Engineer: The target is Immunity protein 8 of a Bradyrhizobium polymorphic toxin system, or possibly one domain of it: MNNKPTVARVPQVESMANFKITLARIEMISPNERGEDMGLTFRFDRDQTSFTLPIFLNSREFDDTEMVKVARSKLHDAFKQLYSQCEDWQLSDDERRELARLNVRPNTLVP

The starting binder is a nanobody, numbered sequentially along its chain: QVQLQESGGGLEQPGGSLRLSCATSGVDISNYLLGWYRQAPGKQRELVATFNLEGEANYADFVEGRFTISRDNAKNTVYLQMNGLRPEDTAVYYCHALELDSYTLDADGYWGQGTQVTVSS

Predicted structure:
């Protein structure tokens, strides 16, 4: 007898799935003034979120066989810093509810 | 389970040519970032050429247009055409395949046993 439908909520939540991480490209380039001569381009995919990030390395600072490990470490450091910088960008639950209330269209209203 | 086997090395004179092959098994190489490395005596292993997911090749500066990486997906084989060989190209050449579809991305990949290239007068 308890078959009462749950009230539907406006979908605003992105997927919680892990990112698929792909190393799309390794490029050996002419050294710049800082000696960076190697570029690794990573692609990150999750549901409808996708982006790429290039990481540039100076190959004189490591064994070429370690380039992916070094690049992953630089990515980790960058993500950690960005997370810290974006910390205030989160919406509170109250803010999410208020935005949802303002944007709900009355689906049952007919002229 | 993934296996890489290089062949085609040998002794050449300066200016000569060699074609290296890397036969792969246990993988579809179209899903891997492919590369050739070399290691000369007393030196660390260094990247020579790469082949990205979009089929674009990239080369170390020391190649100076003399080498060409290519692949034949039907044969699961990667090649390195080496022209204009020089004594400084003397090294063991290794094929490398890096798995790309990973939530944790393995940094080590798979290596072949290597093939010796010797360039001498």
């Amino acid at each position: 007898m308890n078959n009462k439908p749950t009230v539907a909520r406006v979908p605003q939540v992105e997927s919680m799935a892990n990112f698929k991480i792909t190393l799309a490209r390794i490029e050996m380039i002419s050294p710049n003034e800082r000696g960076e001569d190697m570029g690794l381009t990573f692609r990150f995919d999750r549901d409808q979120t996708s982006f790429t990030l290039p990481i540039f390395l100076n190959s004189r600072e490591f064994d070429d066989t370690e380039m992916v490990k070094v690049a992953r470490s630089k990515l980790h450091d960058a993500f950690k810093q960005l997370y810290s910088q974006c910390e205030d960008w989160q919406l509170s639950d109250d803010e999410r509810r208020e935005l949802a209330r303002l944007n709900v269209r009355p689906n049952t209203l007919v002229p | 389970q993934v296996q890489l086997q290089e062949s085609g090395g040998g002794l050449e004179q300066p200016g000569g040519s060699l074609r290296l092959s890397c036969a792969t098994s246990g993988v579809d190489i179209s899903n891997y970032l492919l590369g050739w490395y070399r290691q000369a005596p007393g030196k660390q292993r260094e990247l020579v050429a790469t082949f990205n997911l979009e089929g674009e090749a990239n080369y170390a500066d020391f190649v100076e247009g003399r080498f060409t990486i290519s692949r034949d997906n039907a044969k699961n084989t990667v090649y390195l055409q080496m022209n204009g060989l020089r004594p400084e190209d003397t090294a063991v050449y290794y094929c490398h395949a890096l798995e790309l579809d990973s939530y944790t991305l393995d940094a080590d990949g798979y290596w072949g046993q290597g093939t010796q290239v010797t360039v001498s007068s």

How does it sit?

Analyst: All structures and outcomes here are model predictions and may not reflect real binding. The binder's CDR loops follow a target strand from Lys20 to Met28, while its framework residues Tyr37, Arg45, Leu47 and Trp111 cover a helical patch around target Asp64, Thr65 and Met67. Each step is compared with the reference, the best design so far.

Engineer: How would N52K change predicted engagement with the target?

Analyst: It weakens it sharply. Binder Asn52 in CDR2 rests against target Arg25, and with lysine there the model finds no reliable placement. Adjacent positive charges probably repel.

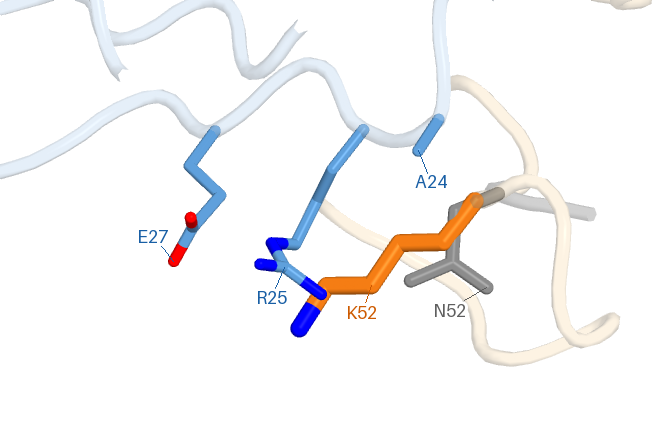
N52K near target Ala24, Arg25 and Glu27, with the old side chain gray, the new one orange and target residues blue. The close-ups each come from a single predicted structure, whose polar contacts are dashed; only those that persist from model to model count as bonds in the text.

Engineer: Is predicted binding diminished with L33V and N58R?

Analyst: Yes, and the pose becomes uncertain. Binder Leu33 in CDR1 covers target Leu23 and Ile26, while Asn58 in CDR2 lies against target Glu27 and hydrogen-bonds to the Met28 backbone. Valine may fall short, or arginine may crowd the strand.

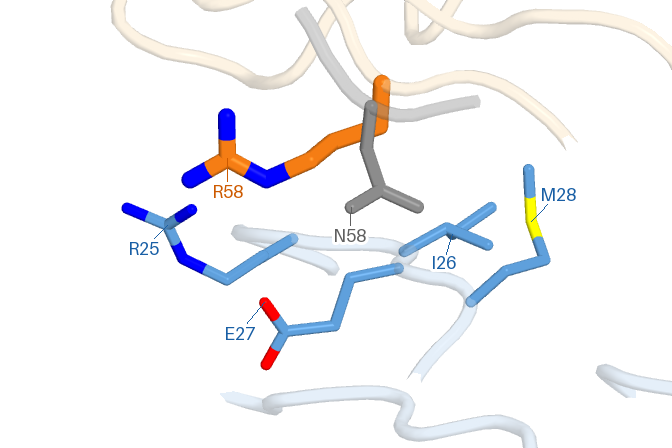
N58R near target Arg25, Ile26, Glu27 and Met28.

Engineer: Is the Y59F, S102T variant a stronger or weaker binder than the reference?

Analyst: Neither, it is predicted about on par. Either ring at binder position 59 only grazes target Met28. In CDR3, Thr102 keeps serine's backbone hydrogen bond to target Ile21, which needs no particular side chain.

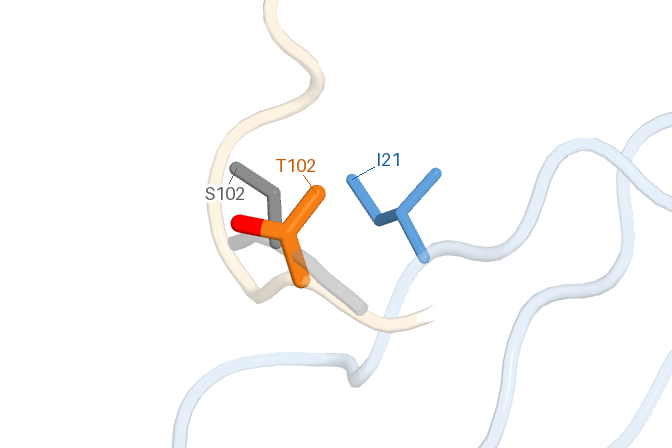
S102T beside target Ile21.

Engineer: Would N58R with Y59L help or hurt the modelled interaction?

Analyst: Hurt, badly, leaving no dependable pose. Binder Tyr59 hardly meets the target, so suspicion falls on replacing Asn58 and its bond to target Met28, though arginine is never tried alone.

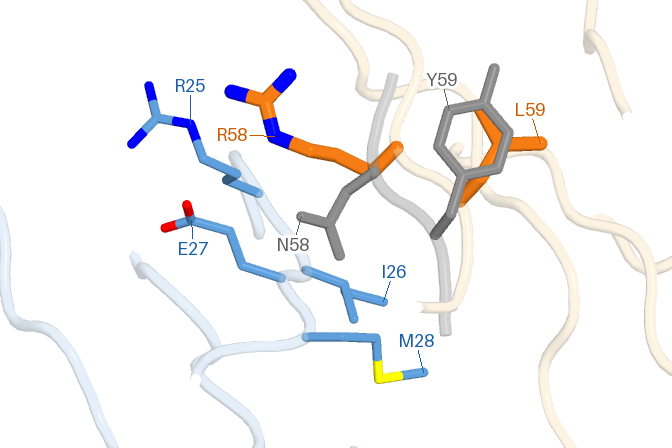
N58R and Y59L near target Arg25, Ile26, Glu27 and Met28.

Engineer: Classify E56I with T104V as enhancing, reducing or neutral for predicted affinity.

Analyst: Neutral. Binder Glu56 and Thr104 only brush target Arg25 and Arg72, respectively, and their hydrophobic replacements make no lasting contact. Binder Leu105 gains packing against target Arg72, with no evident benefit.

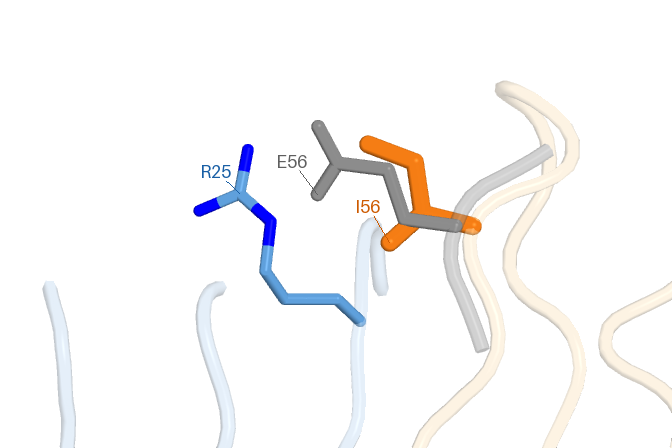
E56I near target Arg25.

Engineer: What does T50R do to computed engagement?

Analyst: It weakens it greatly. Binder Thr50 in CDR2 nestles against target Ile26 and hydrogen-bonds to its backbone. With arginine the complex has no settled arrangement, probably because a long, charged side chain cannot fit there.

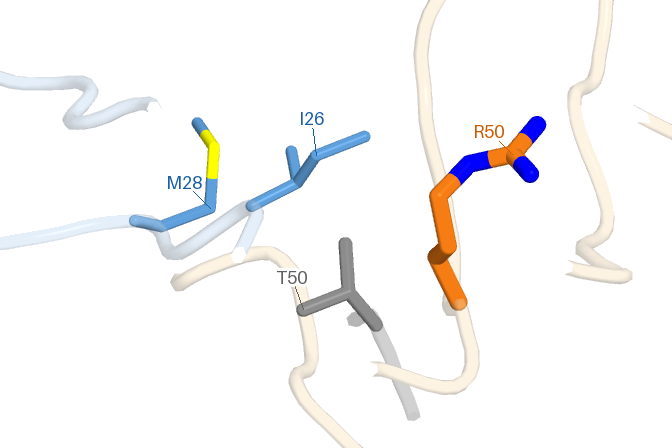
T50R near target Ile26 and Met28.

Engineer: Is expected binding diminished by N58T with D101T?

Analyst: No, it holds about level. Binder Thr58 still touches target Glu27 but releases Met28. In CDR3, Thr101 trades aspartate's salt bridge with target Lys20 for a hydrogen bond to Thr22. Binder Tyr37, Leu47 and Thr50 each lose a contact too, so either these losses are cheap or the new bond offsets them.

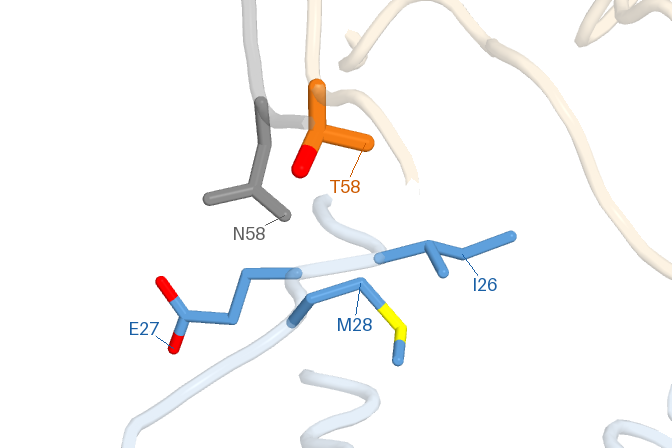
N58T near target Ile26, Glu27 and Met28.

Engineer: Is the N52R, S102V variant predicted to be stronger or weaker?

Analyst: Much weaker, with no trustworthy pose. Binder Ser102 bonds to target Ile21 through its backbone and tolerates threonine, which is shaped like valine. The likelier cause is another positive charge facing target Arg25, echoing N52K.

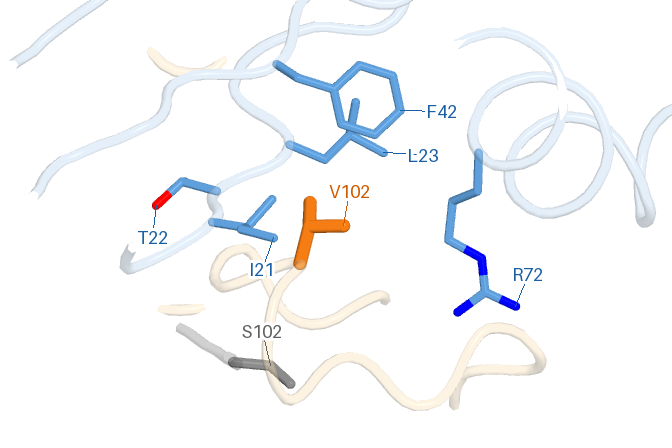
S102V laid onto the earlier design's pose, near target Ile21, Thr22, Leu23, Phe42 and Arg72.

Engineer: Would L105V help or hurt?

Analyst: It is predicted to help, and this becomes the reference. Binder Leu105 in CDR3 touches target Leu23 and Phe42 and hydrogen-bonds through its backbone to Arg72. Valine keeps all that and adds target Ile21 and Thr22. The shorter, branched side chain may let the loop settle closer to the strand.

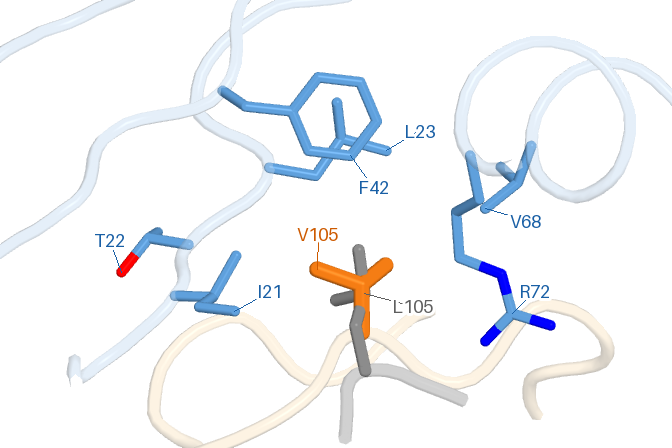
L105V among target Ile21, Thr22, Leu23, Phe42, Val68 and Arg72.

Engineer: How would you classify N58F with A107I?

Analyst: Strongly affinity-reducing in the prediction, which yields no convincing placement. Phenylalanine cannot make binder Asn58's side-chain hydrogen bonds, and isoleucine adds bulk where Ala107 meets target Val68 and Lys69. Crowding at either site could explain it.

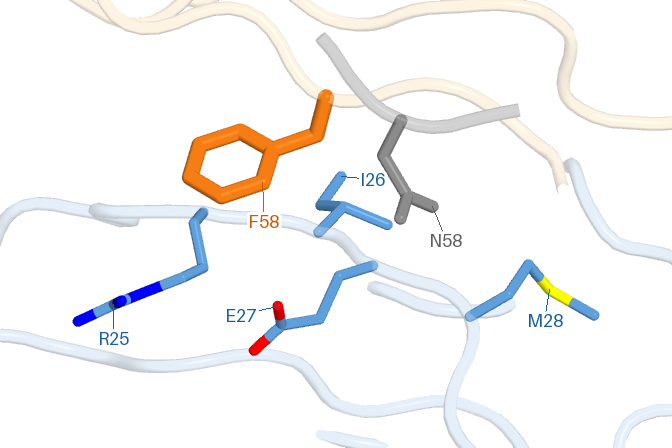
N58F near target Arg25, Ile26, Glu27 and Met28.

Engineer: How would L33Y with A57T change modelled engagement?

Analyst: It weakens it. Binder position 57 stays clear of the target. Tyr33 gains a hydrogen bond to the target Ile26 backbone but gives up Leu23, while binder Thr50 loses its hold on Ile26 and Tyr37 loses target Met67. The ring seems to displace its neighbors.

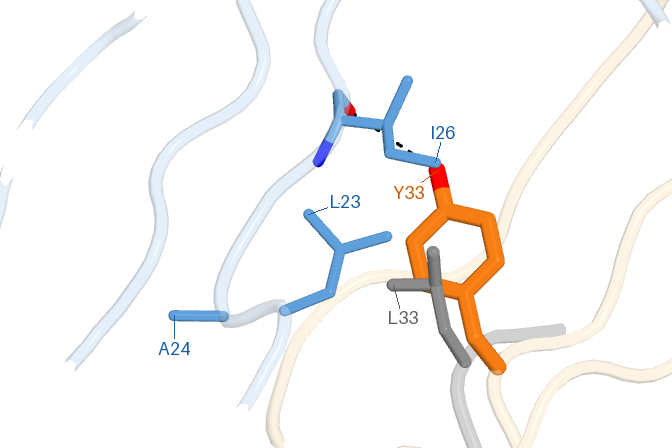
L33Y near target Leu23, Ala24 and Ile26.

Engineer: Is predicted binding diminished in the Y103N variant?

Analyst: No, it is essentially undiminished. Binder Tyr103 lies against target Phe19 and Lys20, whereas asparagine only skims Phe19 and Ile21. Binder Leu53 also loses target Ala24. The contacts don't explain why this costs so little.

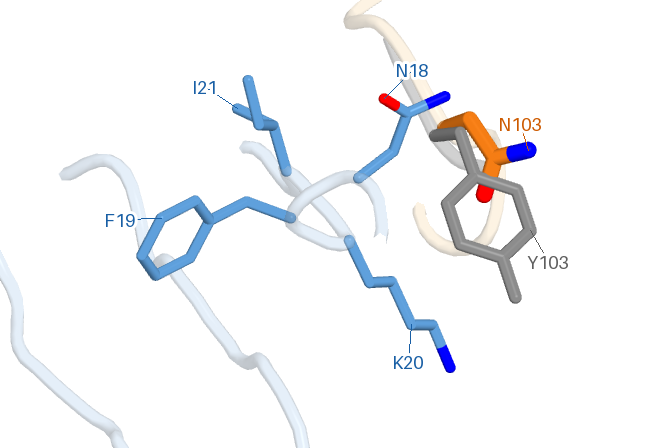
Y103N near target Asn18, Phe19, Lys20 and Ile21.

Engineer: Is the E54D, E99V variant stronger or weaker than the reference?

Analyst: Stronger, by prediction, and both changes carry forward. Binder Glu54 hardly reaches target Arg25, but the shorter aspartate forms a salt bridge with it, and binder Leu33 now touches that arginine too. Position 99 makes no stable contact either way, while binder Asp101 and Tyr103 lose their interactions with target Lys20. The new bridge is a plausible cause, but neither change is isolated.

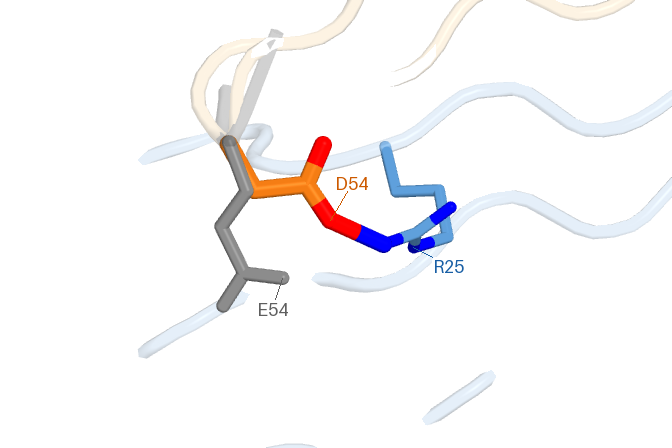
E54D beside target Arg25.

Engineer: Would Y103D help or hurt the computed interaction?

Analyst: Neither, really. In this reference binder Tyr103 leans on target Asn18, which aspartate scarcely touches. As with asparagine, the ring appears dispensable.

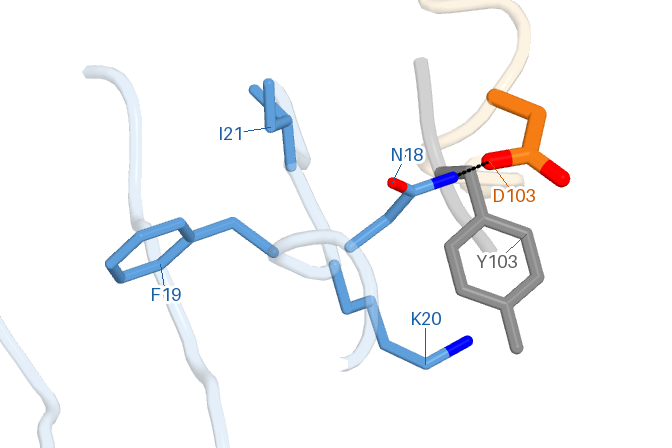
Y103D near target Asn18, Phe19, Lys20 and Ile21.

Engineer: Classify L33W with D101Q for expected affinity.

Analyst: Affinity-reducing. Binder Trp33 keeps target Ile26 and reaches Met67, but abandons Leu23 and Arg25, while binder Tyr37 loses Met67. Position 101 merely grazes target Ile21 either way, so the oversized ring is the likelier cause.

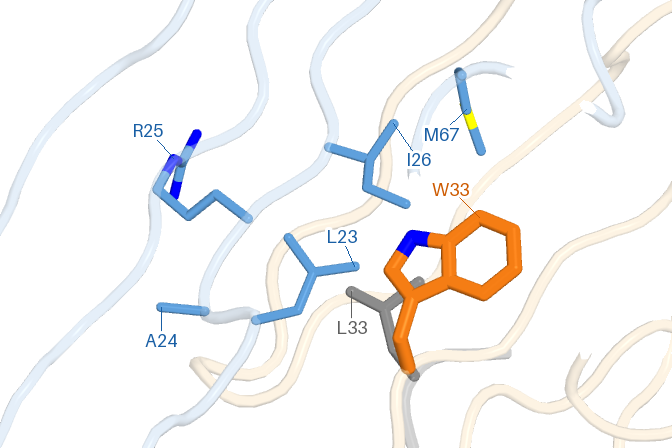
L33W near target Leu23, Ala24, Arg25, Ile26 and Met67.

Engineer: How would L33Y with S102T affect predicted engagement?

Analyst: It weakens it severely, and the pose is unresolved. Binder Leu33 fits against target Leu23, Arg25 and Ile26, while Ser102 now only brushes Phe19 through Ile21. Earlier steps point to the tyrosine, though they don't explain the larger drop.

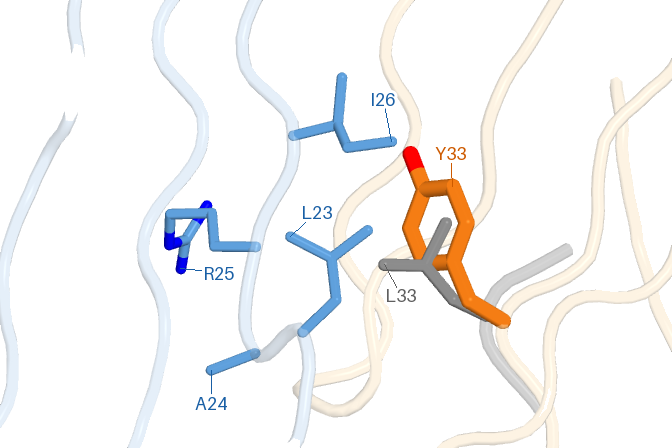
L33Y near target Leu23, Ala24, Arg25 and Ile26.

Engineer: Is modelled binding diminished by D54K with T104M?

Analyst: Yes, greatly. Binder Lys54 loses the salt bridge to target Arg25, and nearby Asn52 and Leu53 lose hydrogen bonds to the backbone of target Ile26 and Ala24. Met104, like threonine, only skims target Ile21 and Arg72. Charge repulsion probably loosens CDR2.

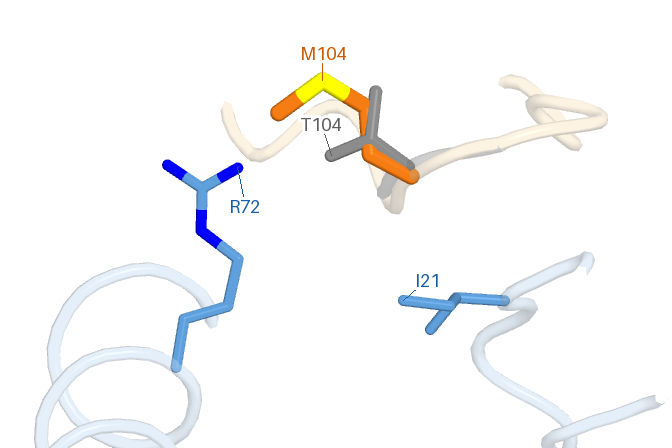
T104M near target Ile21 and Arg72.

Engineer: Is the Y32S, S102Y variant a stronger or weaker binder?

Analyst: It is predicted to be stronger, and becomes the reference. Binder position 32 in CDR1 has no persistent contact before or after. Tyr102 lies against target Lys20 and restores the backbone hydrogen bond to Ile21, although binder Leu98 loses target Leu23. A ring can suit lysine's hydrocarbon stem, but Ser32 may contribute indirectly.

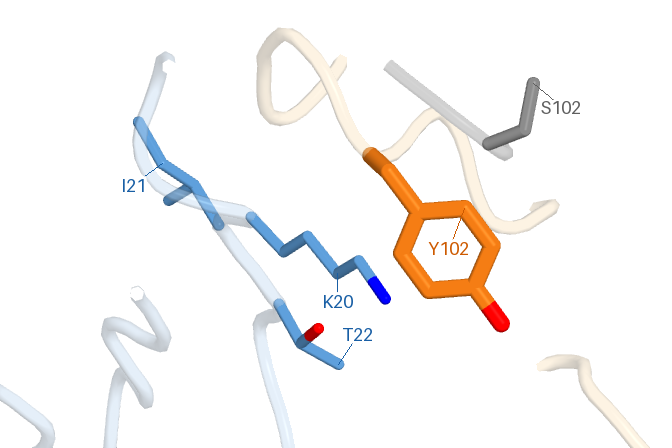
S102Y near target Lys20, Ile21 and Thr22.

Engineer: Would L53M with D101I help or hurt?

Analyst: Neither, in the model. Binder Met53 keeps leucine's packing and backbone bond with target Ala24, and Ile101 drops a faint contact with target Ile21. CDR3 reshuffles: Leu98, Leu100 and Tyr103 gain contacts while Tyr102 and Val105 lose some, apparently an even trade.

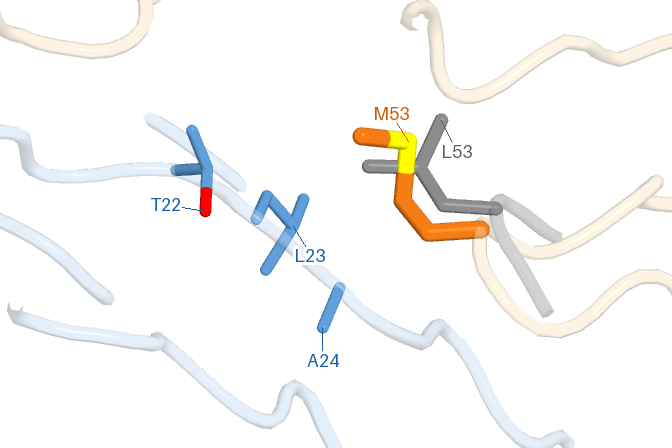
L53M near target Thr22, Leu23 and Ala24.

Engineer: Which design comes out best overall?

Analyst: The one carrying Y32S, E54D, E99V, S102Y and L105V: QVQLQESGGGLEQPGGSLRLSCATSGVDISNSLLGWYRQAPGKQRELVATFNLDGEANYADFVEGRFTISRDNAKNTVYLQMNGLRPEDTAVYYCHALVLDYYTVDADGYWGQGTQVTVSS

It is predicted to bind far better than the start, with moderate confidence in the interface.

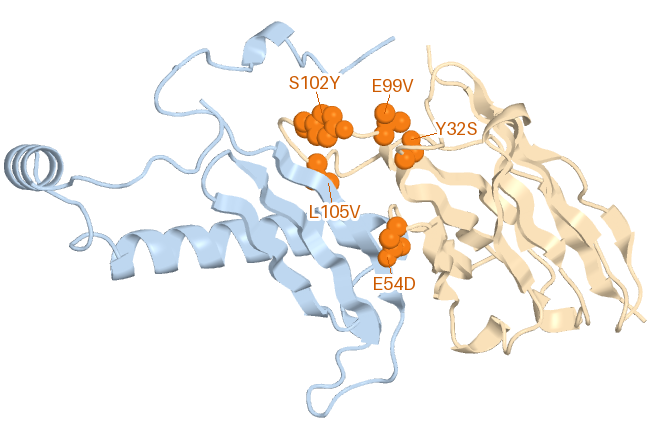
The final complex, with the target pale blue, the binder pale orange and side chains that differ from the start as orange spheres.

Engineer: What does this target want from a binder?

Analyst: The predictions favor a close fit along its strand. On the binder, that means leucine at 33 for target Leu23 and Ile26, small polar residues at 50, 52 and 58 near the strand's backbone, and aspartate at 54 for target Arg25. In CDR3 they favor valine at 105 against target Leu23 and Phe42, the one gain traced to a single change, and probably tyrosine at 102 against target Lys20. Binder Tyr37, Gln44, Arg45, Leu47 and Trp111, with Ala107, hold the helical patch and its adjoining loop, though the framework positions are never varied.

Binder positions 101 and 103 look tolerant. The predictions argue against positive charge at 50, 52 or 54 and large rings at 33, and less certainly against bulk at 58 or 107.